# Mutating a minibinder against a DUF1877 domain-containing protein

The surface our binder covers on its target, a DUF1877 domain-containing protein, spans helices, strands and loops. It is rich in acidic side chains, with hydrophobic patches between them.

Target sequence: MSMIGEYARLTPAELDRAVRDPDWVQEFVNELIEAELDEKPDVPQARCHDVDKAWHALDFLLRRITFPVDIIHGEKDLPQAEDWGYGPPRYLTPERVRVAAEALAITPHHALTEDVSPADLAEADIYPNVIWERGESLDYVTGHYQELVPFFQAAARAGDAMLIWLD

The starting binder has 79 residues and three helices: VASDVDAAFAEFRRLLRRLRRALRLLARLRKKGSKKYGKRTAEIEEIYRELFELYRKLGSDDSARRRIASELNAFFLYI

All structures and outcomes here are model predictions, so experiments might show something different. Each design mutates the parent sequence, the best binder so far, and is compared with it. Mutated residues always belong to the binder.

## Design 1: R13->M + L25->A

Problem: Binder R13 lies against target G143, H144 and E147, forming a salt bridge with the last. Binder L25 touches target E34. Do you think R13->M + L25->A pushes affinity up or down?

Solution: Down, by prediction. M13 still touches target H144 and E147 but cannot pair charges, and A25 only grazes target L37. Either the lost bridge or the thinner packing could be responsible.

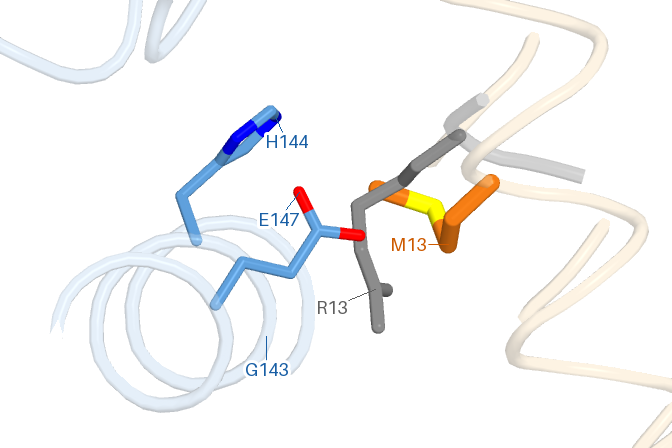
R13->M beside target G143, H144 and E147, with the old side chain gray, the new one orange and target residues blue. In every panel, a dashed line is a polar contact in that particular model; the description keeps to bonds found in a majority of the models.

## Design 2: F9->Y + R13->S

Problem: Binder F9 has no steady target contact, while R13 pairs with target E147. The claim is that F9->Y + R13->S improves on the parent sequence. Agree or disagree?

Solution: Disagree; predicted binding is far worse. Y9 brushes target D139, and S13 makes just a hydrogen bond to target E147. Serine lacks arginine's reach and charge, a plausible cause, though Y9 may contribute.

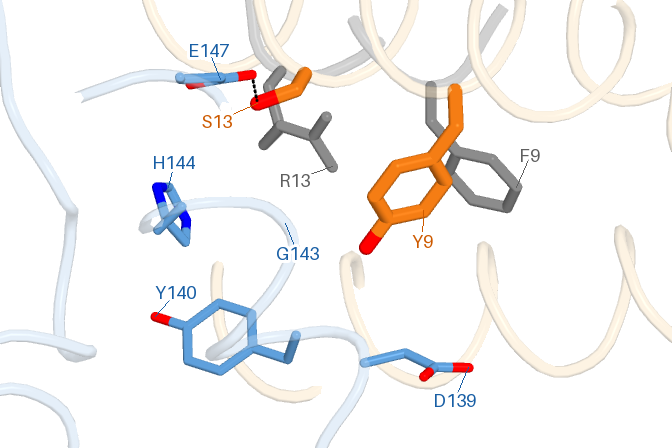
R13->S + F9->Y near target D139, H144 and E147.

## Design 3: R21->S + L77->Q

Problem: Binder R21 rests on target I33. Binder L77 nestles against target K53, P128, V130 and I131, its backbone hydrogen-bonding to K53. Our budget covers only improved binders. Does R21->S + L77->Q qualify?

Solution: It doesn't; predicted binding drops sharply. The binder cannot be placed reliably, leaving no contacts to interpret. One guess is that polar glutamine suits leucine's largely hydrophobic patch poorly.

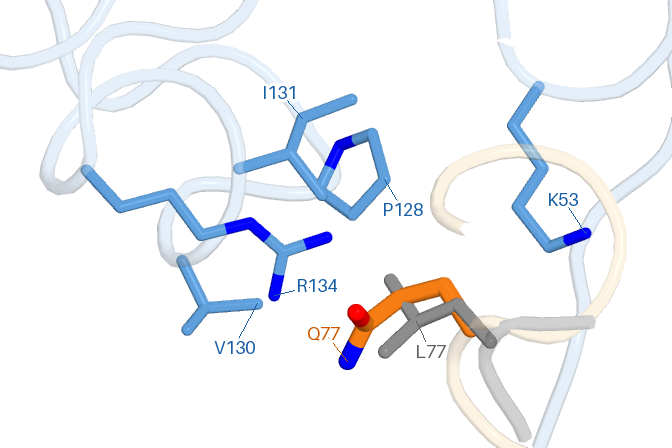
L77->Q with target K53, P128, V130 and I131.

## Design 4: R40->Y + A74->I + I79->Q

Problem: Binder R40 touches target L37 and pairs with D38. Binder A74 meets target Y140 and bonds to K53 through its backbone, while binder I79 has no steady partner. True or false: R40->Y + A74->I + I79->Q weakens binding.

Solution: False; the binder is predicted to become stronger, and this is our new parent sequence. Y40 stays on target L37 and hydrogen-bonds to E34. I74 keeps alanine's contacts and adds packing against target K53, I131 and E136, while Q79 grazes target S2. Elsewhere, binder R21 gains bonds to target E36 and C48. Isoleucine plausibly fills space that alanine leaves empty, but no mutation is tested alone.

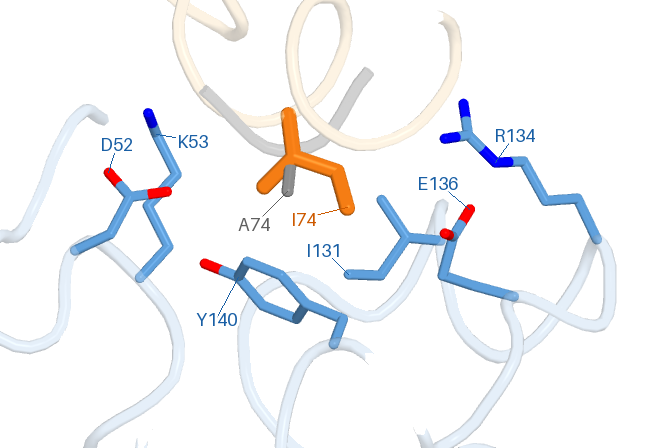
A74->I among target K53, I131, E136 and Y140.

## Design 5: R24->Q + F75->L + Y78->F

Problem: Binder R24 forms salt bridges with target E6 and D167. The backbone of F75 bonds to target K53, and Y78 covers target M1, S2, Y127 and P128. Is binding better with R24->Q + F75->L + Y78->F?

Solution: No, it is computed to be worse. L75 and F78 preserve their contacts, but Q24 trades salt bridges for hydrogen bonds, and binder R21 shifts from target E36 and C48 to E6. The contacts single out no cause.

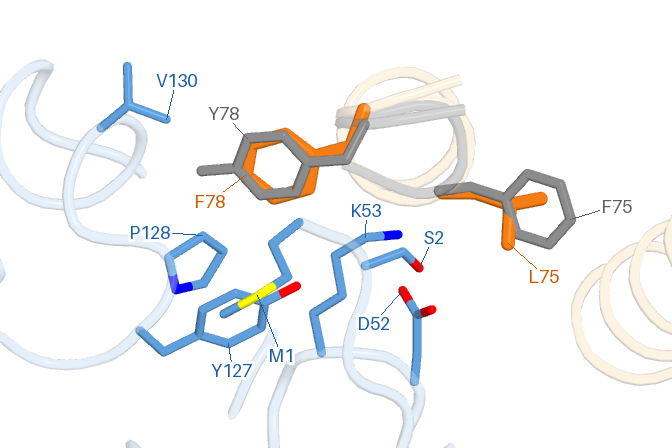
Y78->F + F75->L near target M1, K53, Y127 and P128.

## Design 6: R21->A + Y78->G

Problem: Binder R21 engages target I33, E36 and C48, and Y78 lies across target M1, S2, Y127 and P128. What happens to affinity with R21->A + Y78->G?

Solution: Predicted affinity holds steady, and a tie leaves the parent sequence in place. A21 only skims target I33 and L37, and G78 target M1 and S2. Both large side chains may matter less than their contacts suggest, or their effects may cancel.

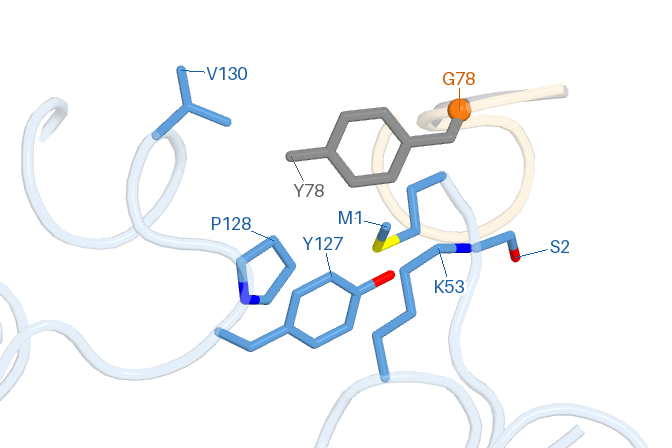
Y78->G beside target M1, S2, Y127 and P128.

## Design 7: R17->K + R21->M + R24->E

Problem: Binder R17 pairs with target D50 and E147, R21 with target E36, and R24 with target E6 and D167. Which way would you expect R17->K + R21->M + R24->E to move affinity?

Solution: Neither way, the prediction suggests. K17 retains the bridge to target E147, and M21 leans on target I33 and E36. E24 faces like charges, but binder R28 now pairs with target D167, perhaps offsetting the repulsion.

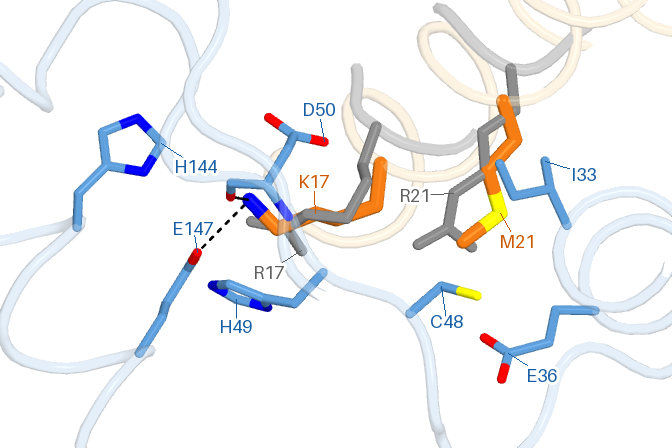
R17->K + R21->M near target I33, E36, D50 and E147.

## Design 8: R20->L + K36->R + R67->K

Problem: Binder R20 touches target I4 and bridges D50 and D52. Binder K36 pairs with target E34, and R67 with target D139. Suppose I claim R20->L + K36->R + R67->K binds better. Do you agree?

Solution: You should disagree; modelled binding is worse. The two conservative swaps keep their salt bridges, whereas L20 merely rests against target D50. Losing positive charge beside two aspartates seems the likeliest cost.

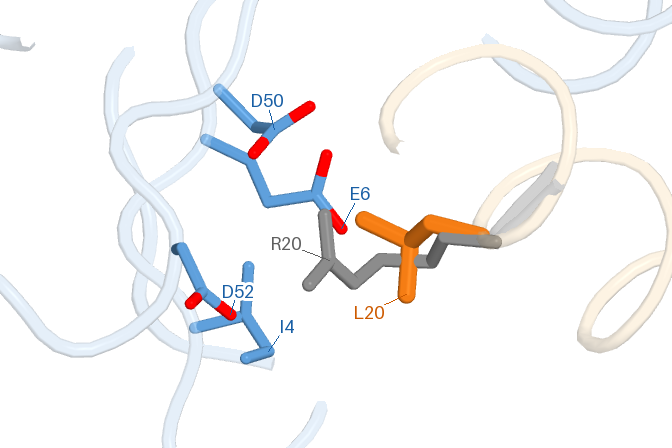
R20->L with target I4, E6, D50 and D52.

## Design 9: R13->Y + R18->D + R28->H

Problem: Binder R13 bridges to target E147, R18 sits against the like-charged target K40, and R28 grazes target N30. If we fund only gains in binding, does R13->Y + R18->D + R28->H qualify?

Solution: No; predicted binding goes down. D18 pairs with target K40, but Y13 keeps its packing without the salt bridge, and binder R17 lets go of target D50. Every replacement at position 13 accompanies a decline, suggesting its charge matters.

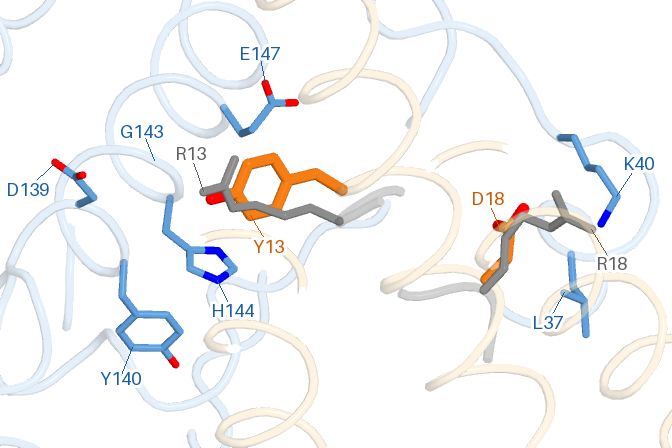
R13->Y + R18->D near target L37, K40, H144 and E147.

## Design 10: R21->A + Y78->D

Problem: Binder R21 reaches target I33, E36 and C48, while Y78 covers target M1, S2, Y127 and P128. True or false: R21->A + Y78->D makes a weaker binder.

Solution: False; computed binding hardly shifts. Both new side chains make only glancing contact. Aspartate fares like glycine at position 78, so the ring appears dispensable, at least alongside binder A21.

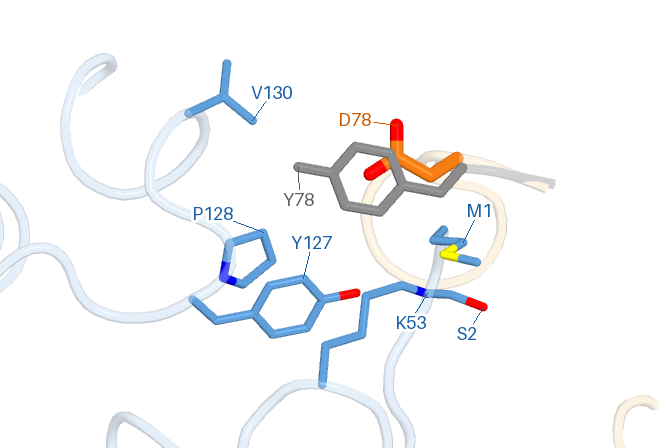
Y78->D beside target M1, S2, Y127 and P128.

## Design 11: R21->A + R24->K

Problem: Binder R21 pairs with target E36, and R24 with target E6 and D167. Does the binder hold its target better with R21->A + R24->K?

Solution: Yes, by prediction, and this becomes the parent sequence. K24 keeps both salt bridges, while A21 skims target I33 and L37. Binder L25 now reaches target I33, and binder K39 pairs with target E34. Smaller side chains may let the helix settle while preserving charge pairing. We cannot credit lysine alone, since the earlier A21 designs also alter position 78.

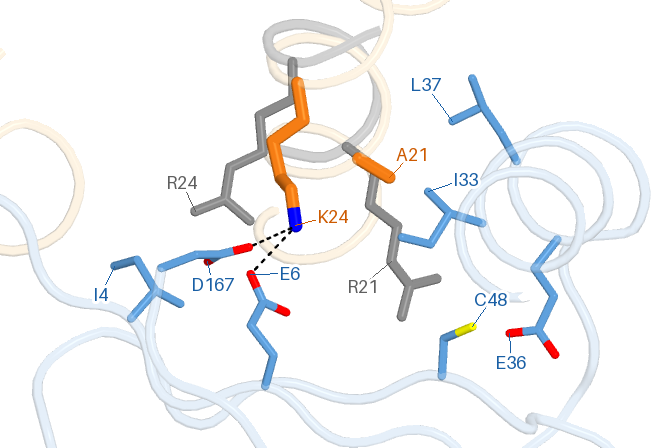
R24->K + R21->A near target E6, I33, E36 and D167.

## Design 12: G33->S + E71->L

Problem: Binder G33 sits in a loop without a steady partner, and E71 touches target Y140. How does affinity respond to G33->S + E71->L?

Solution: It is predicted to stay level. S33 remains unengaged and L71 still meets target Y140, a contact that apparently needs no charge.

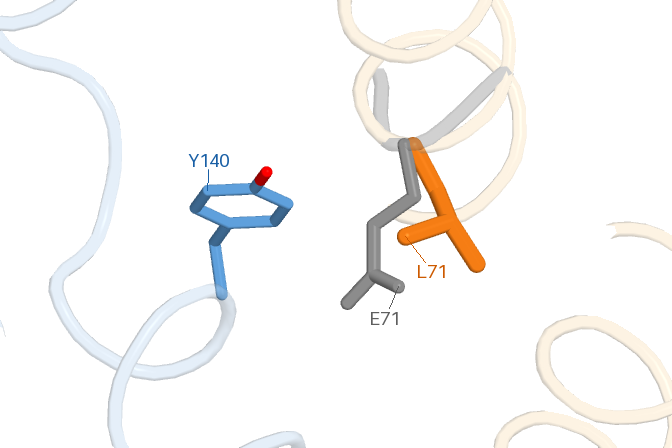
E71->L beside target Y140.

## Design 13: R18->Y + S70->K

Problem: Binder R18 lies against target K40, and S70 hydrogen-bonds to target E136. In your view, does R18->Y + S70->K send affinity up or down?

Solution: Down, as modelled. Y18 rests on target L37 and K40, but K70 only brushes target E136 and S137. Lysine may be too long to replace serine's hydrogen bond, although contacts lost along the binder's first helix could also matter.

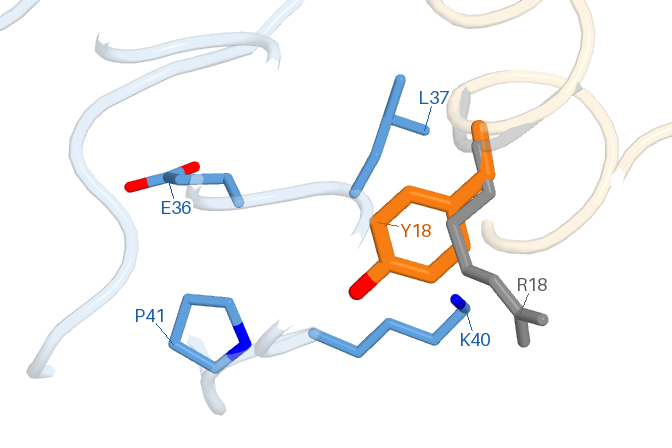
R18->Y near target L37 and K40.

## Design 14: D4->E + L25->V + E71->L

Problem: Binder D4 has no steady partner, L25 touches target I33 and E34, and E71 meets target Y140. Agree or disagree: D4->E + L25->V + E71->L beats the parent sequence.

Solution: Disagree; predicted binding is about equal. E4 stays free, L71 keeps target Y140, and V25 exchanges target I33 for L37. One hydrophobic contact seemingly substitutes for another.

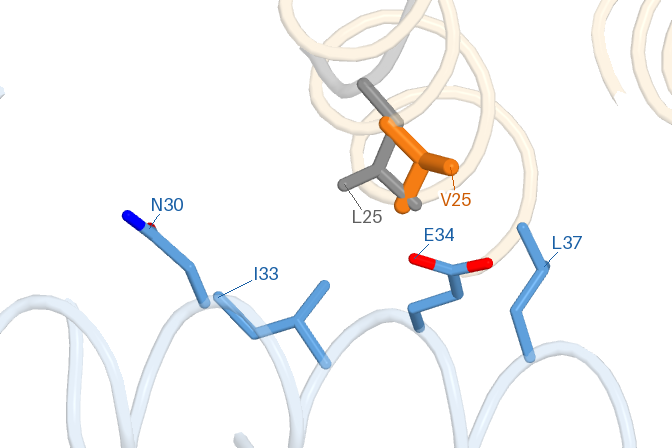
L25->V with target I33, E34 and L37.

## Design 15: L25->V + R66->E

Problem: Binder L25 rests on target I33 and E34, while R66 makes no lasting contact. With money only for stronger binders, do we order L25->V + R66->E?

Solution: We don't; computed binding is flat. V25 again meets target E34 and L37. The charge reversal is probably tolerated because position 66 does not engage the target.

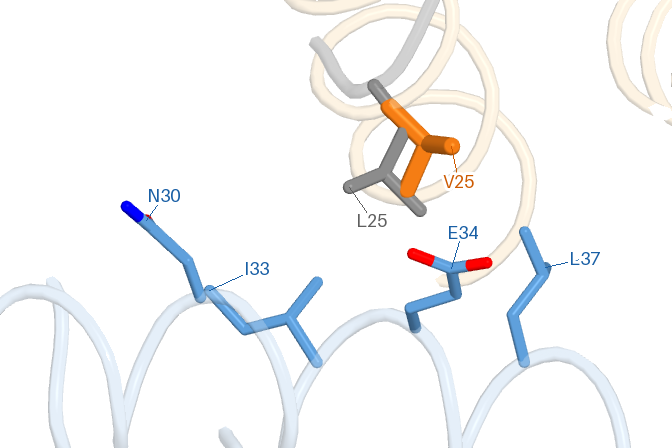
L25->V beside target N30, I33, E34 and L37.

## Design 16: A2->T + L25->V + Y48->E

Problem: Of binder A2, L25 and Y48, only L25 steadily touches the target, at I33 and E34. True or false: A2->T + L25->V + Y48->E weakens binding.

Solution: False; expected binding scarcely moves. T2 and E48 find no partners, and valine, against target E34 and L37, again seems an adequate substitute.

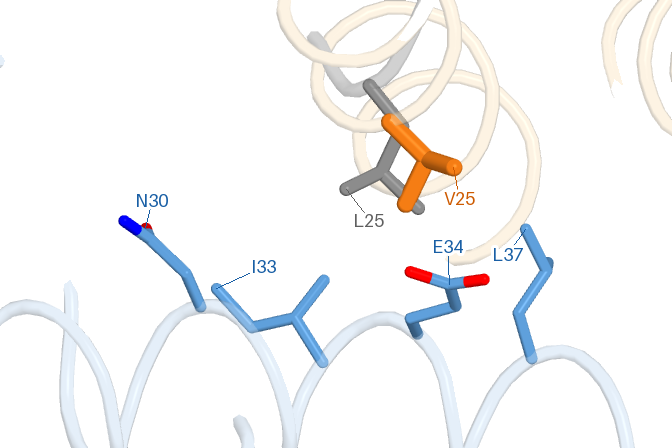
L25->V near target I33, E34 and L37.

## Design 17: A2->T + K35->P + F52->A

Problem: Binder A2, K35 and F52 all lack steady target contacts. Does A2->T + K35->P + F52->A improve binding?

Solution: No, it is predicted to be about the same, presumably because all three stay off the interface. Adding proline or removing a large ring can affect folding, a question this result leaves open.

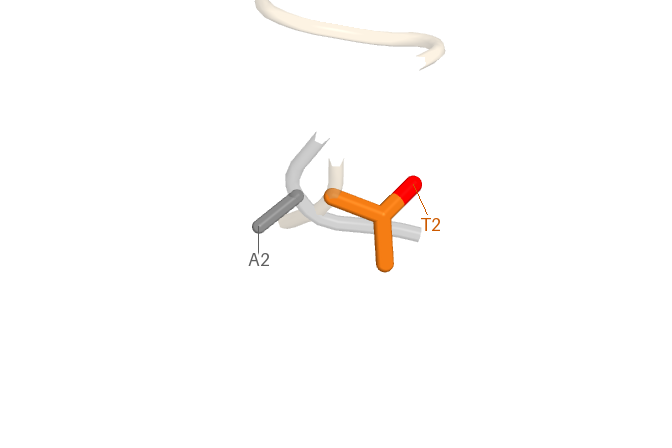
A2->T, with no target residue near enough to draw.

## Design 18: L25->Q + L77->F

Problem: Binder L25 touches target I33 and E34. Binder L77 lies against target K53 and P128, its backbone bonding to K53. What does L25->Q + L77->F do to affinity?

Solution: Predicted affinity falls. Q25 keeps target I33 and bonds to the backbone of target N30. F77 touches target P128 and V130 but loses K53. The bulkier ring may displace the binder's backbone, though added polarity at position 25 could also cost.

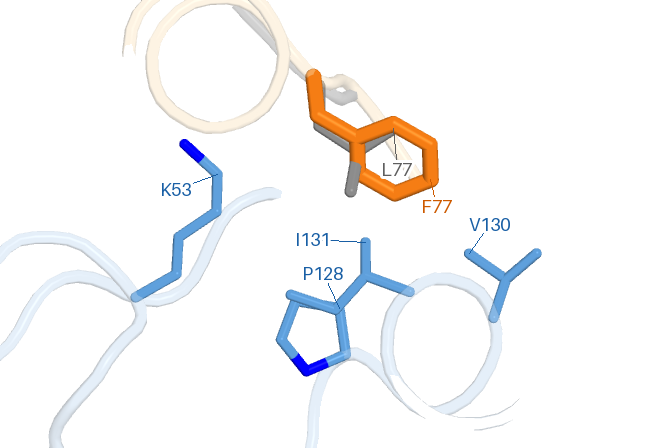
L77->F among target K53, P128, V130 and I131.

## What this target wants

Design 11 is the best overall, carrying R21->A + R24->K + R40->Y + A74->I + I79->Q. It is predicted to bind better than the start, with a confidently modelled interface.

Final sequence: VASDVDAAFAEFRRLLRRLRAALKLLARLRKKGSKKYGKYTAEIEEIYRELFELYRKLGSDDSARRRIASELNIFFLYQ

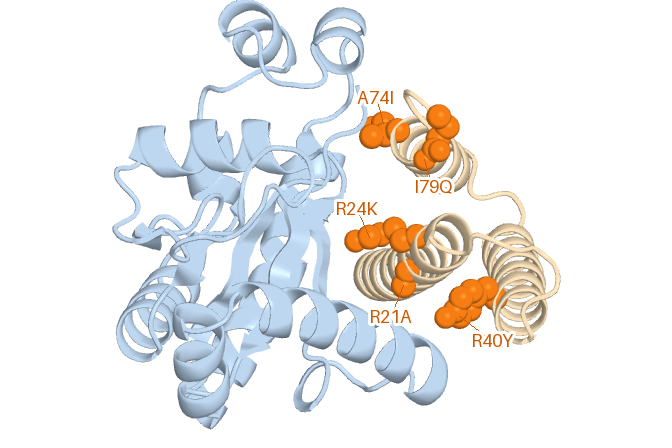
The final complex, with the target pale blue, the binder pale orange and side chains that differ from the start as orange spheres.

The predictions favor positive side chains along the binder's first helix, facing the target's acids: R13 and R17 at target E147, R20 at target D50 and D52, and K24 at target E6 and D167. Alanine suffices at position 21.

They also favor well-fitted packing: leucine or valine at 25 and tyrosine at 40 against the target helix bearing E34 and L37, isoleucine at 74 beside target I131 and Y140, and leucine at 77. The backbones of binder residues 74, 75 and 77 hold target K53, and a small polar serine at 70 bonds to target E136.

The predictions argue against uncharged residues at 13 or 20, glutamine or phenylalanine at 77, alanine or glutamine at 25, and the combinations R18->Y + S70->K and R24->Q + F75->L + Y78->F. Mutations away from the interface bring no predicted gain. Since every design combines mutations, each single-position preference remains an inference.